Scientist: The target is anti-sigma F factor from Bacillota: MDYTYQGSICSDLGLVKNFVENILERLDKVIDDKDAIFEIKLIINELIINSIFHGNKYIESKKVQLGIELKNNKLVIYVKDEGTGIHYDFESYNPMELKCRGRGLVLVEGLSDELILDRNTVTAVKYLS

The starting minibinder is: DIEEEVAEILERFKKGDFSPSFQKRFIRLATKVKDEELREQLADAYQEAFIKYGKKEIKEEEQ

Computed backbone of the complex, before any changes:
């Protein structure tokens, strides 16, 4: 089953639960695996909140963009923030190691099959059975 | 007993335990839990703990 979603949310923690619930209602219509839906919920929650923390620094007017693509049982979830890490750190951001390891994505890494960190975009890939 | 494991994890979150090793323990439990109400409790508790404790950088553990 193929599915595509794109949406955005302000960096307001009070909005996250309803935003994620609406997305999960849509996914539940195309993914029959309830175990996968639960794991996807945990992944999306952590991705959005991580972007609010690290990328947007709780600046409520900054947005988190969320994209979801499902094709051939390959689920791709990405979040993009308005962070200035690329601009601010285009060299020194990379001494390196530290921010990537300390970004608090332990849950996403453990529940997804691939995790890709590219500037202000975090992408999680999960293969559905 | 799964219900006891869930109760223990929720209690540890309330006490502020949110280290990477404890997050990995949560992941292992979350993949075992099938009950929908327990899943909701785990998701809510993890999100609250992540908001409250997760914004801190990992303290340097290498020292």
């Amino acid at each position: 089953m193929d599915y595509t979603y794109q949406g955005s949310i302000c960096s307001d923690l009070g909005l996250v639960k309803n935003f994620v619930e609406n997305i999960l209602e849509r996914l539940d219509k195309v993914i029959d695996d309830k175990d996968a839906i639960f794991e996807i919920k945990l992944i999306i929650n952590e991705l959005i909140i991580n972007s609010i923390f690290h990328g947007n620094k709780y600046i409520e007017s900054k947005k988190v963009q969320l994209g979801i693509e499902l094709k051939n049982n390959k689920l791709v979830i990405y979040v993009k923030d308005e962070g200035t890490g690329i601009h601010y750190d285009f060299e020194s951001y990379n001494p390196m190691e530290l921010k990537c390891r300390g970004r608090g994505l332990v849950l996403v890494e453990g529940l997804s099959d691939e995790l890709i960190l590219d500037r202000n975009t975090v992408t999680a890939v999960k293969y559905l059975s | 007993d799964i219900e006891e494991e869930v109760a223990e994890i929720l209690e540890r979150f309330k006490k502020g335990d949110f280290s990477p090793s404890f997050q990995k323990r949560f992941i292992r439990l979350a993949t075992k839990v099938k009950d929908e109400e327990l899943r909701e409790q785990l998701a809510d508790a993890y999100q609250e703990a992540f908001i409250k404790y997760g914004k801190k950088e990992i303290k340097e553990e290498e020292q």

Colleague: All structures and binding effects here are inferred by computation, not observed.

Scientist: The first mutant combines R39E, Q47S and F50Y in the binder's third helix. Arg39 forms a salt bridge with target Asp35, Gln47 touches target Ile49, and Phe50 lies against target Glu46, Ile49 and Phe53, among others. What happens?

Colleague: It scores far below the starting design. No reliable pose emerges, so contacts can't assign the blame.

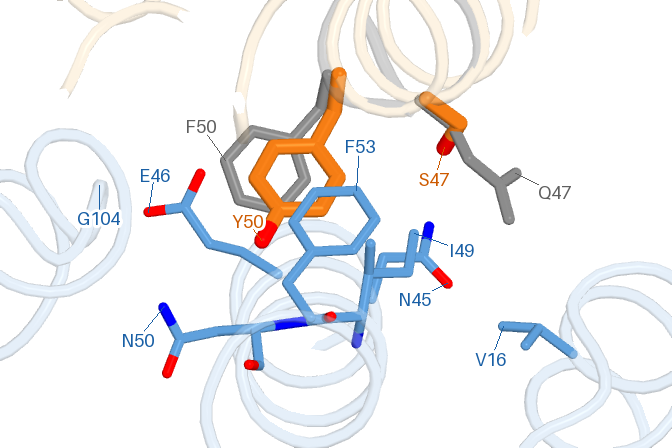
F50Y and Q47S, overlaid on the earlier pose near target Glu46, Ile49 and Phe53, with old side chains gray, new ones orange and target residues blue. The close-ups each come from a single predicted structure, whose polar contacts are dashed; the discussion ignores those that don't recur across predictions.

Scientist: What about K34G with E40R? Binder Lys34, in a loop, pairs with target Asp35, and Glu40 with target Lys41.

Colleague: They are predicted to diminish binding. Neither replacement keeps a steady contact, so the lost charge pairs probably matter.

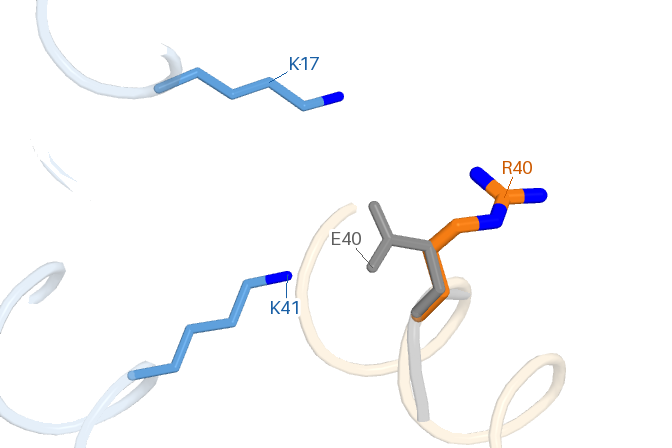
E40R near target Lys17 and Lys41.

Scientist: And R39E alone, where arginine meets target Asp35 and Phe38?

Colleague: It scores far below the start. Glutamate still touches Phe38 but puts negative charge beside Asp35, likely turning attraction into repulsion.

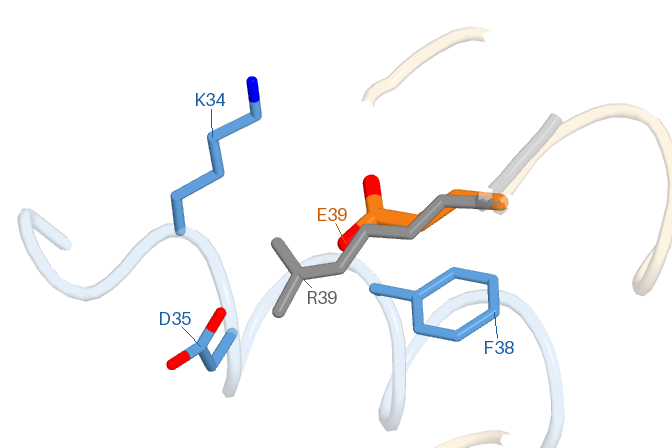
R39E near target Asp35 and Phe38.

Scientist: How does R39K fare against those same target residues?

Colleague: It scores below the start. Lysine keeps the salt bridge and Phe38 contact but no longer packs against Asp35. Arginine's broad, flat tip may fit better, so charge alone seems insufficient.

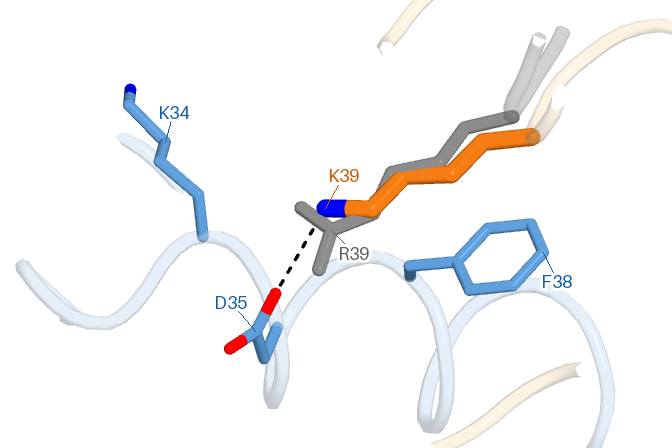
R39K near target Asp35 and Phe38.

Scientist: What about G54E in the third helix, where glycine only grazes target Phe53?

Colleague: It is predicted to boost binding and becomes the best design so far. Glutamate rests against target Phe53 and His54 and hydrogen-bonds to the histidine, while binder Ile51 also reaches Phe53. Those additions probably help, as may replacing a helix-weakening glycine.

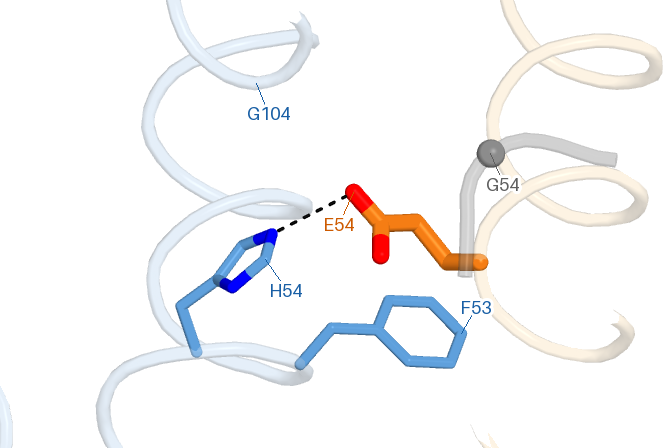
G54E near target Phe53 and His54, with the old binder overlaid on the new pose.

Scientist: Next come I27L and I58M. Ile27, in the second helix, touches target Val106, Leu107 and Leu111, and Ile58 touches target Phe53 and Tyr58.

Colleague: This scores above the G54E design, and both carry forward. Leu27 trades Val106 for target Gly110, while Met58 keeps the same aromatic partners. Either may fit its nonpolar patch better.

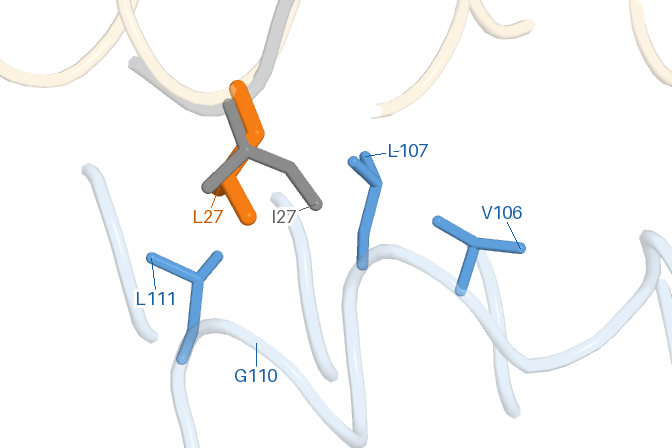
I27L near target Val106, Leu107, Gly110 and Leu111.

Scientist: And F18H with Y46A? The backbone of loop residue Phe18 hydrogen-bonds to target Arg103. Binder Tyr46 hydrogen-bonds to target Glu46 and touches Leu107.

Colleague: The mutant scores about level with the best design so far and isn't kept. Ala46 makes little contact, but His18 takes over the bond to Glu46, and binder Gln23 bonds to the backbone of target Val106 and Leu107, perhaps compensating.

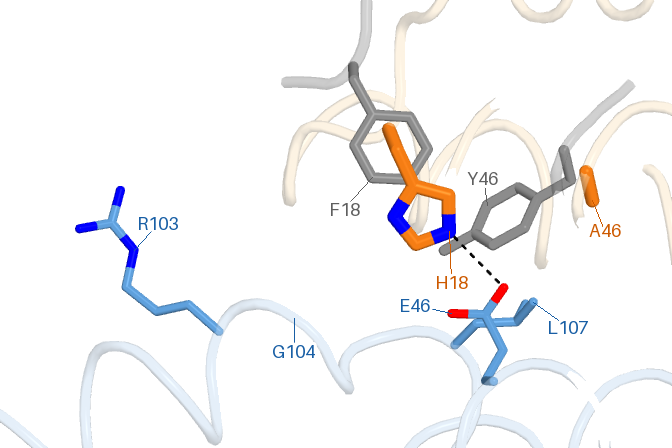
F18H and Y46A near target Glu46, Arg103 and Leu107.

Scientist: What does A30L do? This second-helix alanine sits against target Phe38.

Colleague: It is predicted to diminish binding sharply. Leucine also reaches target Leu42, but binder Ala43 loses target Lys41, and Asp44 loses its salt bridge to target Lys17. The extra bulk probably shifts the binder out of position.

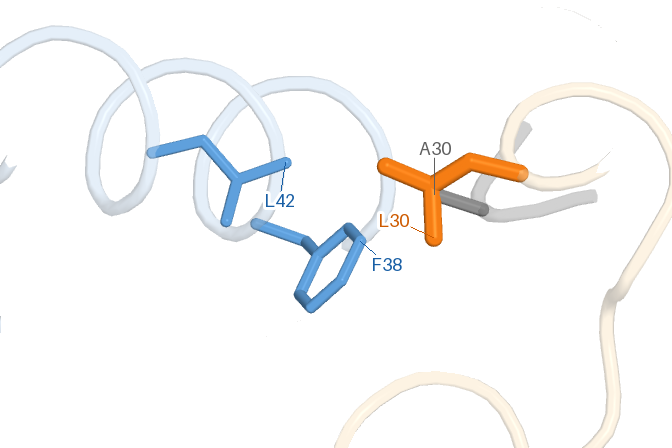
A30L near target Phe38 and Leu42.

Scientist: Consider L27I, A30F and K55R. On the target, Leu27 touches Leu107, Gly110 and Leu111, Ala30 touches Phe38, and Lys55 touches Phe53 and Tyr58.

Colleague: They score far below the best design so far. Ile27 regains Val106, Arg55 loses Tyr58, and Phe30 extends to target Glu39 and Leu42. The Lys41 and Lys17 contacts vanish as with A30L, again suggesting crowding.

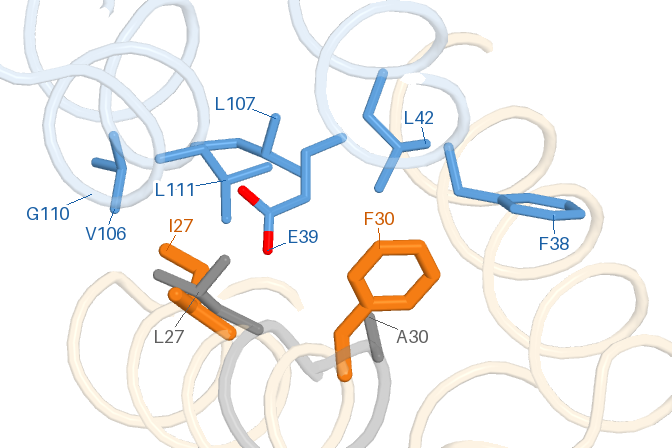
L27I and A30F near target Phe38, Leu42, Leu107 and Leu111.

Scientist: What about F26M, D44N and Q47L? Phe26 touches target Leu107, Asp44 pairs with target Lys17, and Gln47 brushes target Val16, Asn45 and Ile49.

Colleague: Predicted binding is essentially unchanged, so none is kept. Met26 adds target Leu42, and Leu47 packs against Lys17, Asn45 and Ile49. Asn44 gives up the salt bridge, but binder Glu48 takes it over, possibly offsetting the loss.

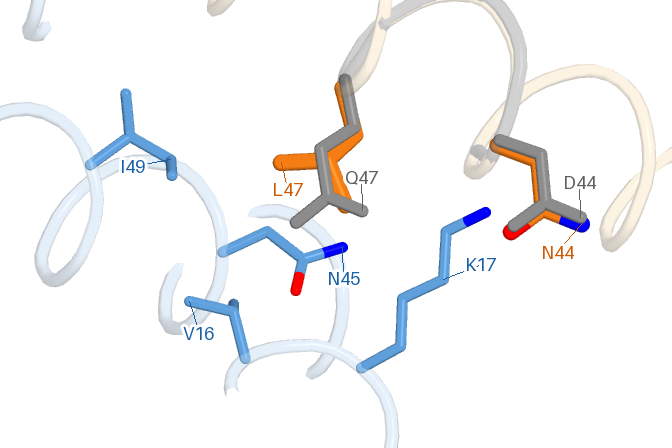
Q47L and D44N near target Lys17, Asn45 and Ile49.

Scientist: And P20A, Q23E and F50T? In the second helix, Pro20 and Gln23 touch target Arg103, with Gln23 bonding to its backbone. Phe50 covers target Glu46, Ile49, Asn50 and Gly104.

Colleague: This scores below the best design so far. Ala20 has no lasting contact, Glu23 and Thr50 only skim the target, and binder Tyr46 loses its hydrogen bond. The thinner interface is the likely cause.

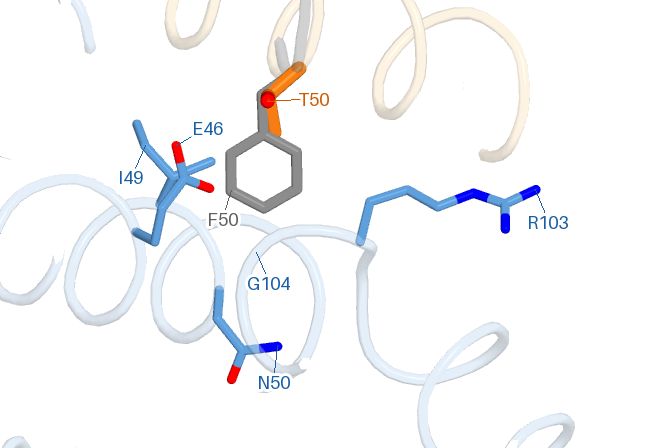
F50T near target Glu46, Ile49 and Asn50.

Scientist: How about A30V with R39Y? Both old residues touch target Phe38, and Arg39 pairs with target Asp35.

Colleague: A large drop in binding is predicted. Val30 reaches target Leu42, and Tyr39 offers Asp35 a hydrogen bond in place of a salt bridge. Crowding and lost charge could both contribute.

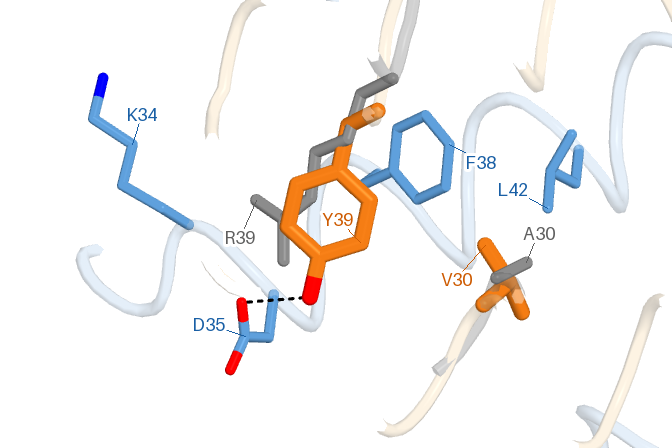
R39Y and A30V near target Asp35, Phe38 and Leu42.

Scientist: Then F18K, E40D and A43I? Phe18 bonds through its backbone to target Arg103, Glu40 now just brushes target Lys17, and Ala43 lies against target Lys41.

Colleague: The mutant scores far below the best design so far. Lys18 loses steady contact, Asp40 grazes Lys41, and Ile43 meets target Phe38, Lys41 and Leu42. Isoleucine may be too bulky there, though it isn't tested alone.

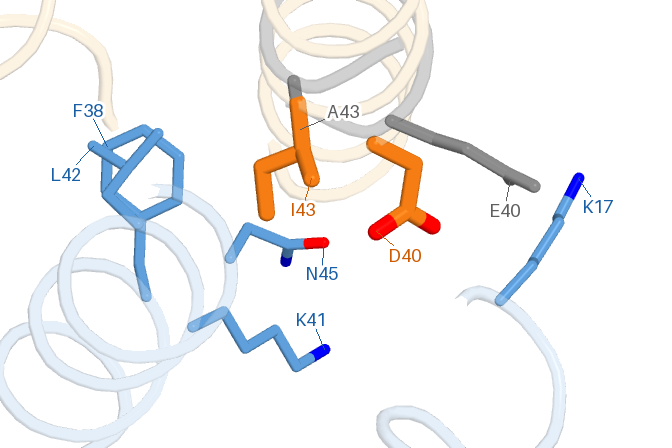
A43I and E40D near target Phe38, Lys41 and Leu42.

Scientist: What of Q23R, F50Q and K55L? On the target, Gln23 touches Arg103 and Val106, Phe50 covers Glu46, Ile49, Asn50 and Gly104, and Lys55 touches Phe53 and Tyr58.

Colleague: Together they are predicted to boost binding, giving a new best design so far. Arg23 forms a salt bridge with target Glu46 and bonds to Gly104's backbone. Gln50 bonds to Glu46's backbone while still touching Ile49, and Leu55 rests on both aromatic rings. Polar partners around Glu46 and a greasy one for the rings plausibly help, but the credit can't be divided.

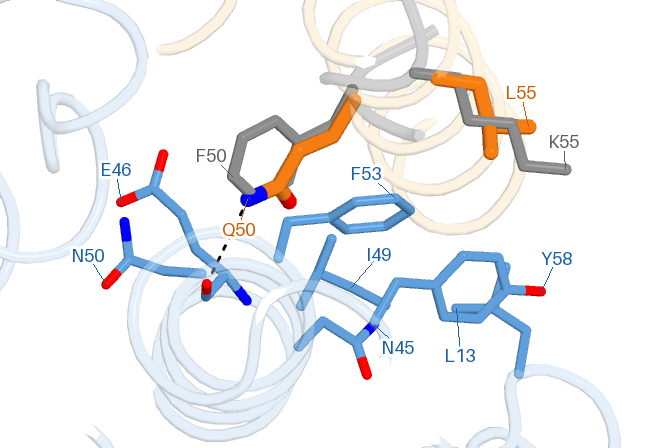
F50Q and K55L near target Glu46, Ile49, Phe53 and Tyr58.

Scientist: And L27D with E54A? Leu27 lies on target Leu107, Gly110 and Leu111, and Glu54 meets target Phe53 and His54.

Colleague: They score far below the new best design. Asp27 keeps those neighbors, putting a charge against a nonpolar surface, which is probably costly. Ala54 also loses His54 and its hydrogen bond.

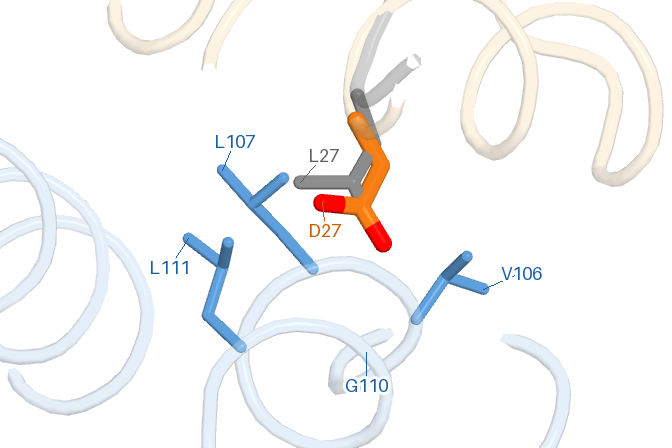
L27D near target Leu107, Gly110 and Leu111.

Scientist: What about R23I, R39H and A43V? The arginines pair with target Glu46 and Asp35 respectively, and Ala43 touches target Lys41.

Colleague: These are predicted to diminish binding greatly. Ile23 settles on target Arg103, Val106 and Leu107, His39 retains only Phe38, and Val43 adds Phe38 and Leu42. The new packing apparently can't replace the salt bridges.

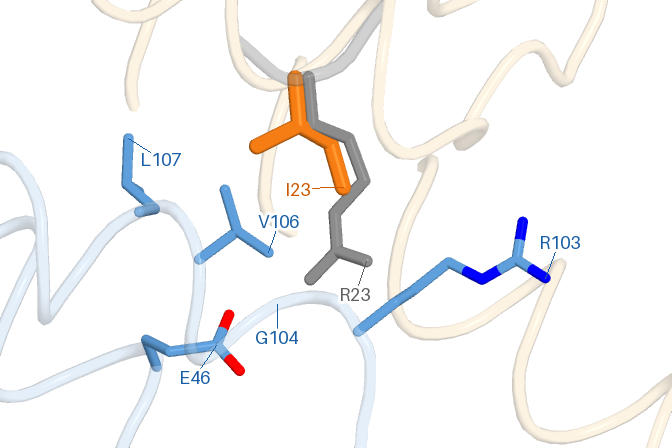
R23I near target Glu46, Arg103, Val106 and Leu107.

Scientist: How do R39A, D44E and Q50S fare? Arg39 pairs with target Asp35, Asp44 with target Lys17, and Gln50 bonds to target Glu46's backbone.

Colleague: They score below the best design so far. Ala39 touches only target Phe38, Glu44 hardly reaches Lys17, and Ser50 just grazes target Ile49. Each gives up a polar link, which likely explains the decline.

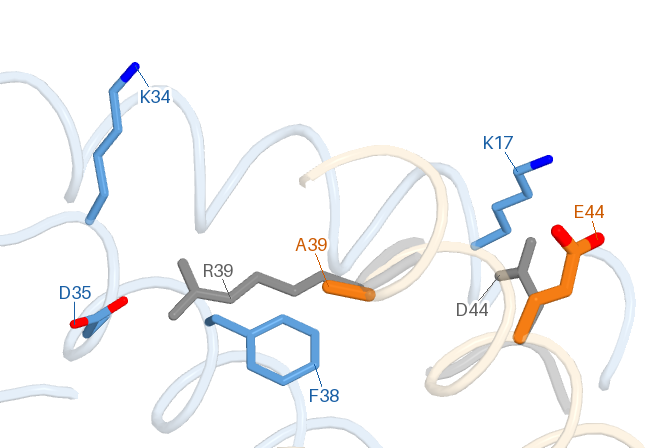
R39A and D44E near target Lys17, Asp35 and Phe38.

Scientist: And R23E with A30S? Arg23 engages target Glu46, Gly104 and Val106, while Ala30 touches target Phe38.

Colleague: Predicted binding falls steeply. Ser30 still meets Phe38, but Glu23 keeps only Val106, and binder Gln50 loses its backbone bond. An acid probably suits the Glu46 region poorly, and serine's hydroxyl may be unwelcome beside Phe38.

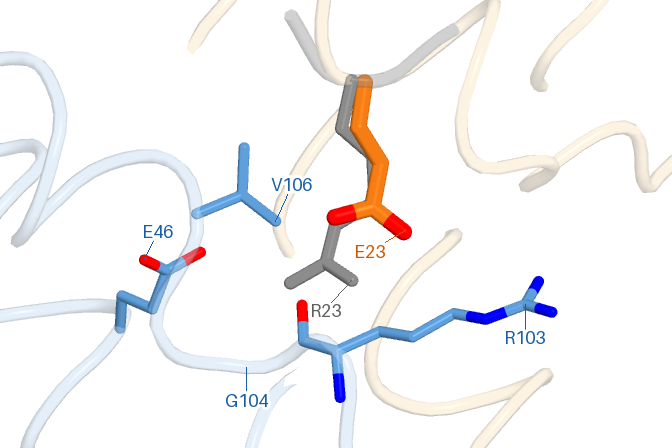
R23E near target Glu46, Gly104 and Val106.

Scientist: What does R23Y do alone, where arginine links target Glu46 and Gly104?

Colleague: It scores far below the best design so far. Tyrosine lies against target Arg103 and Gly104 without the salt bridge or backbone bond, and binder Tyr46 and Gln50 both loosen their hold on Glu46. Arginine seems to organize this polar cluster.

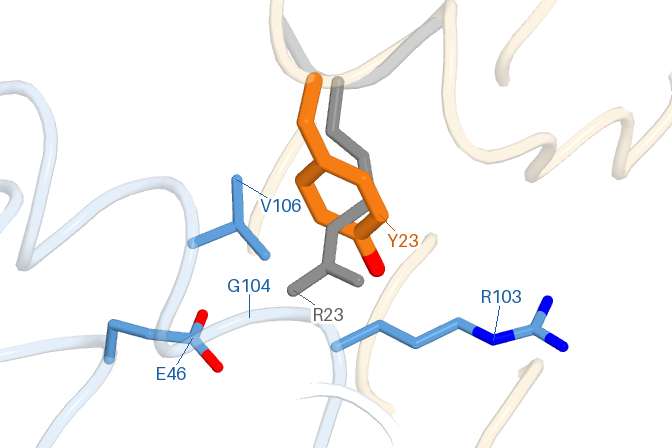
R23Y near target Glu46, Arg103 and Gly104.

Scientist: Which design is best overall?

Colleague: The one carrying Q23R, I27L, F50Q, G54E, K55L and I58M, which scores far above the start and has a confidently predicted interface: DIEEEVAEILERFKKGDFSPSFRKRFLRLATKVKDEELREQLADAYQEAQIKYELKEMKEEEQ

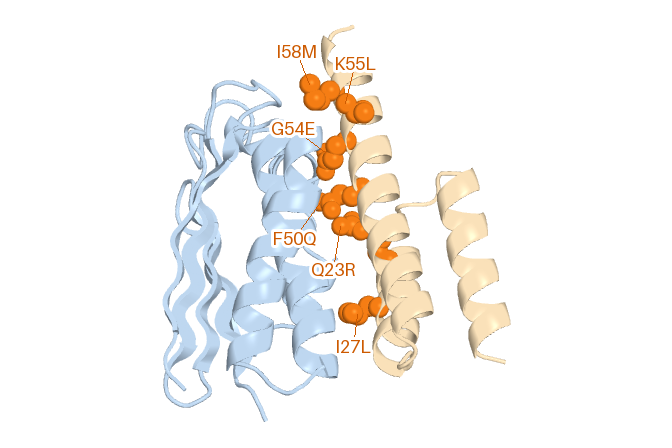
The final complex, with the target pale blue, the binder pale orange and side chains that differ from the start as orange spheres.

Scientist: So what does this target want from a binder?

Colleague: The predictions favor arginine at binder positions 23 and 39, facing target Glu46 and Asp35, and glutamate at 54, reaching target His54. Those have support from single mutations, as does keeping a small alanine at 30 against target Phe38.

Combined mutants suggest nonpolar side chains at 26 and 27 for the patch around target Leu107, and at 55 and 58 for target Phe53 and Tyr58. They also favor alanine at 43, glutamine at 50 beside target Glu46, and keeping binder Lys34 and Glu40 opposite target Asp35 and Lys41. Positions 44, 46 and 47 seem more forgiving when other residues compensate.

The predictions argue against acids at 23, 27 or 39, and against bulk at 30 or 43, where touching more of the target repeatedly accompanies weaker predicted binding.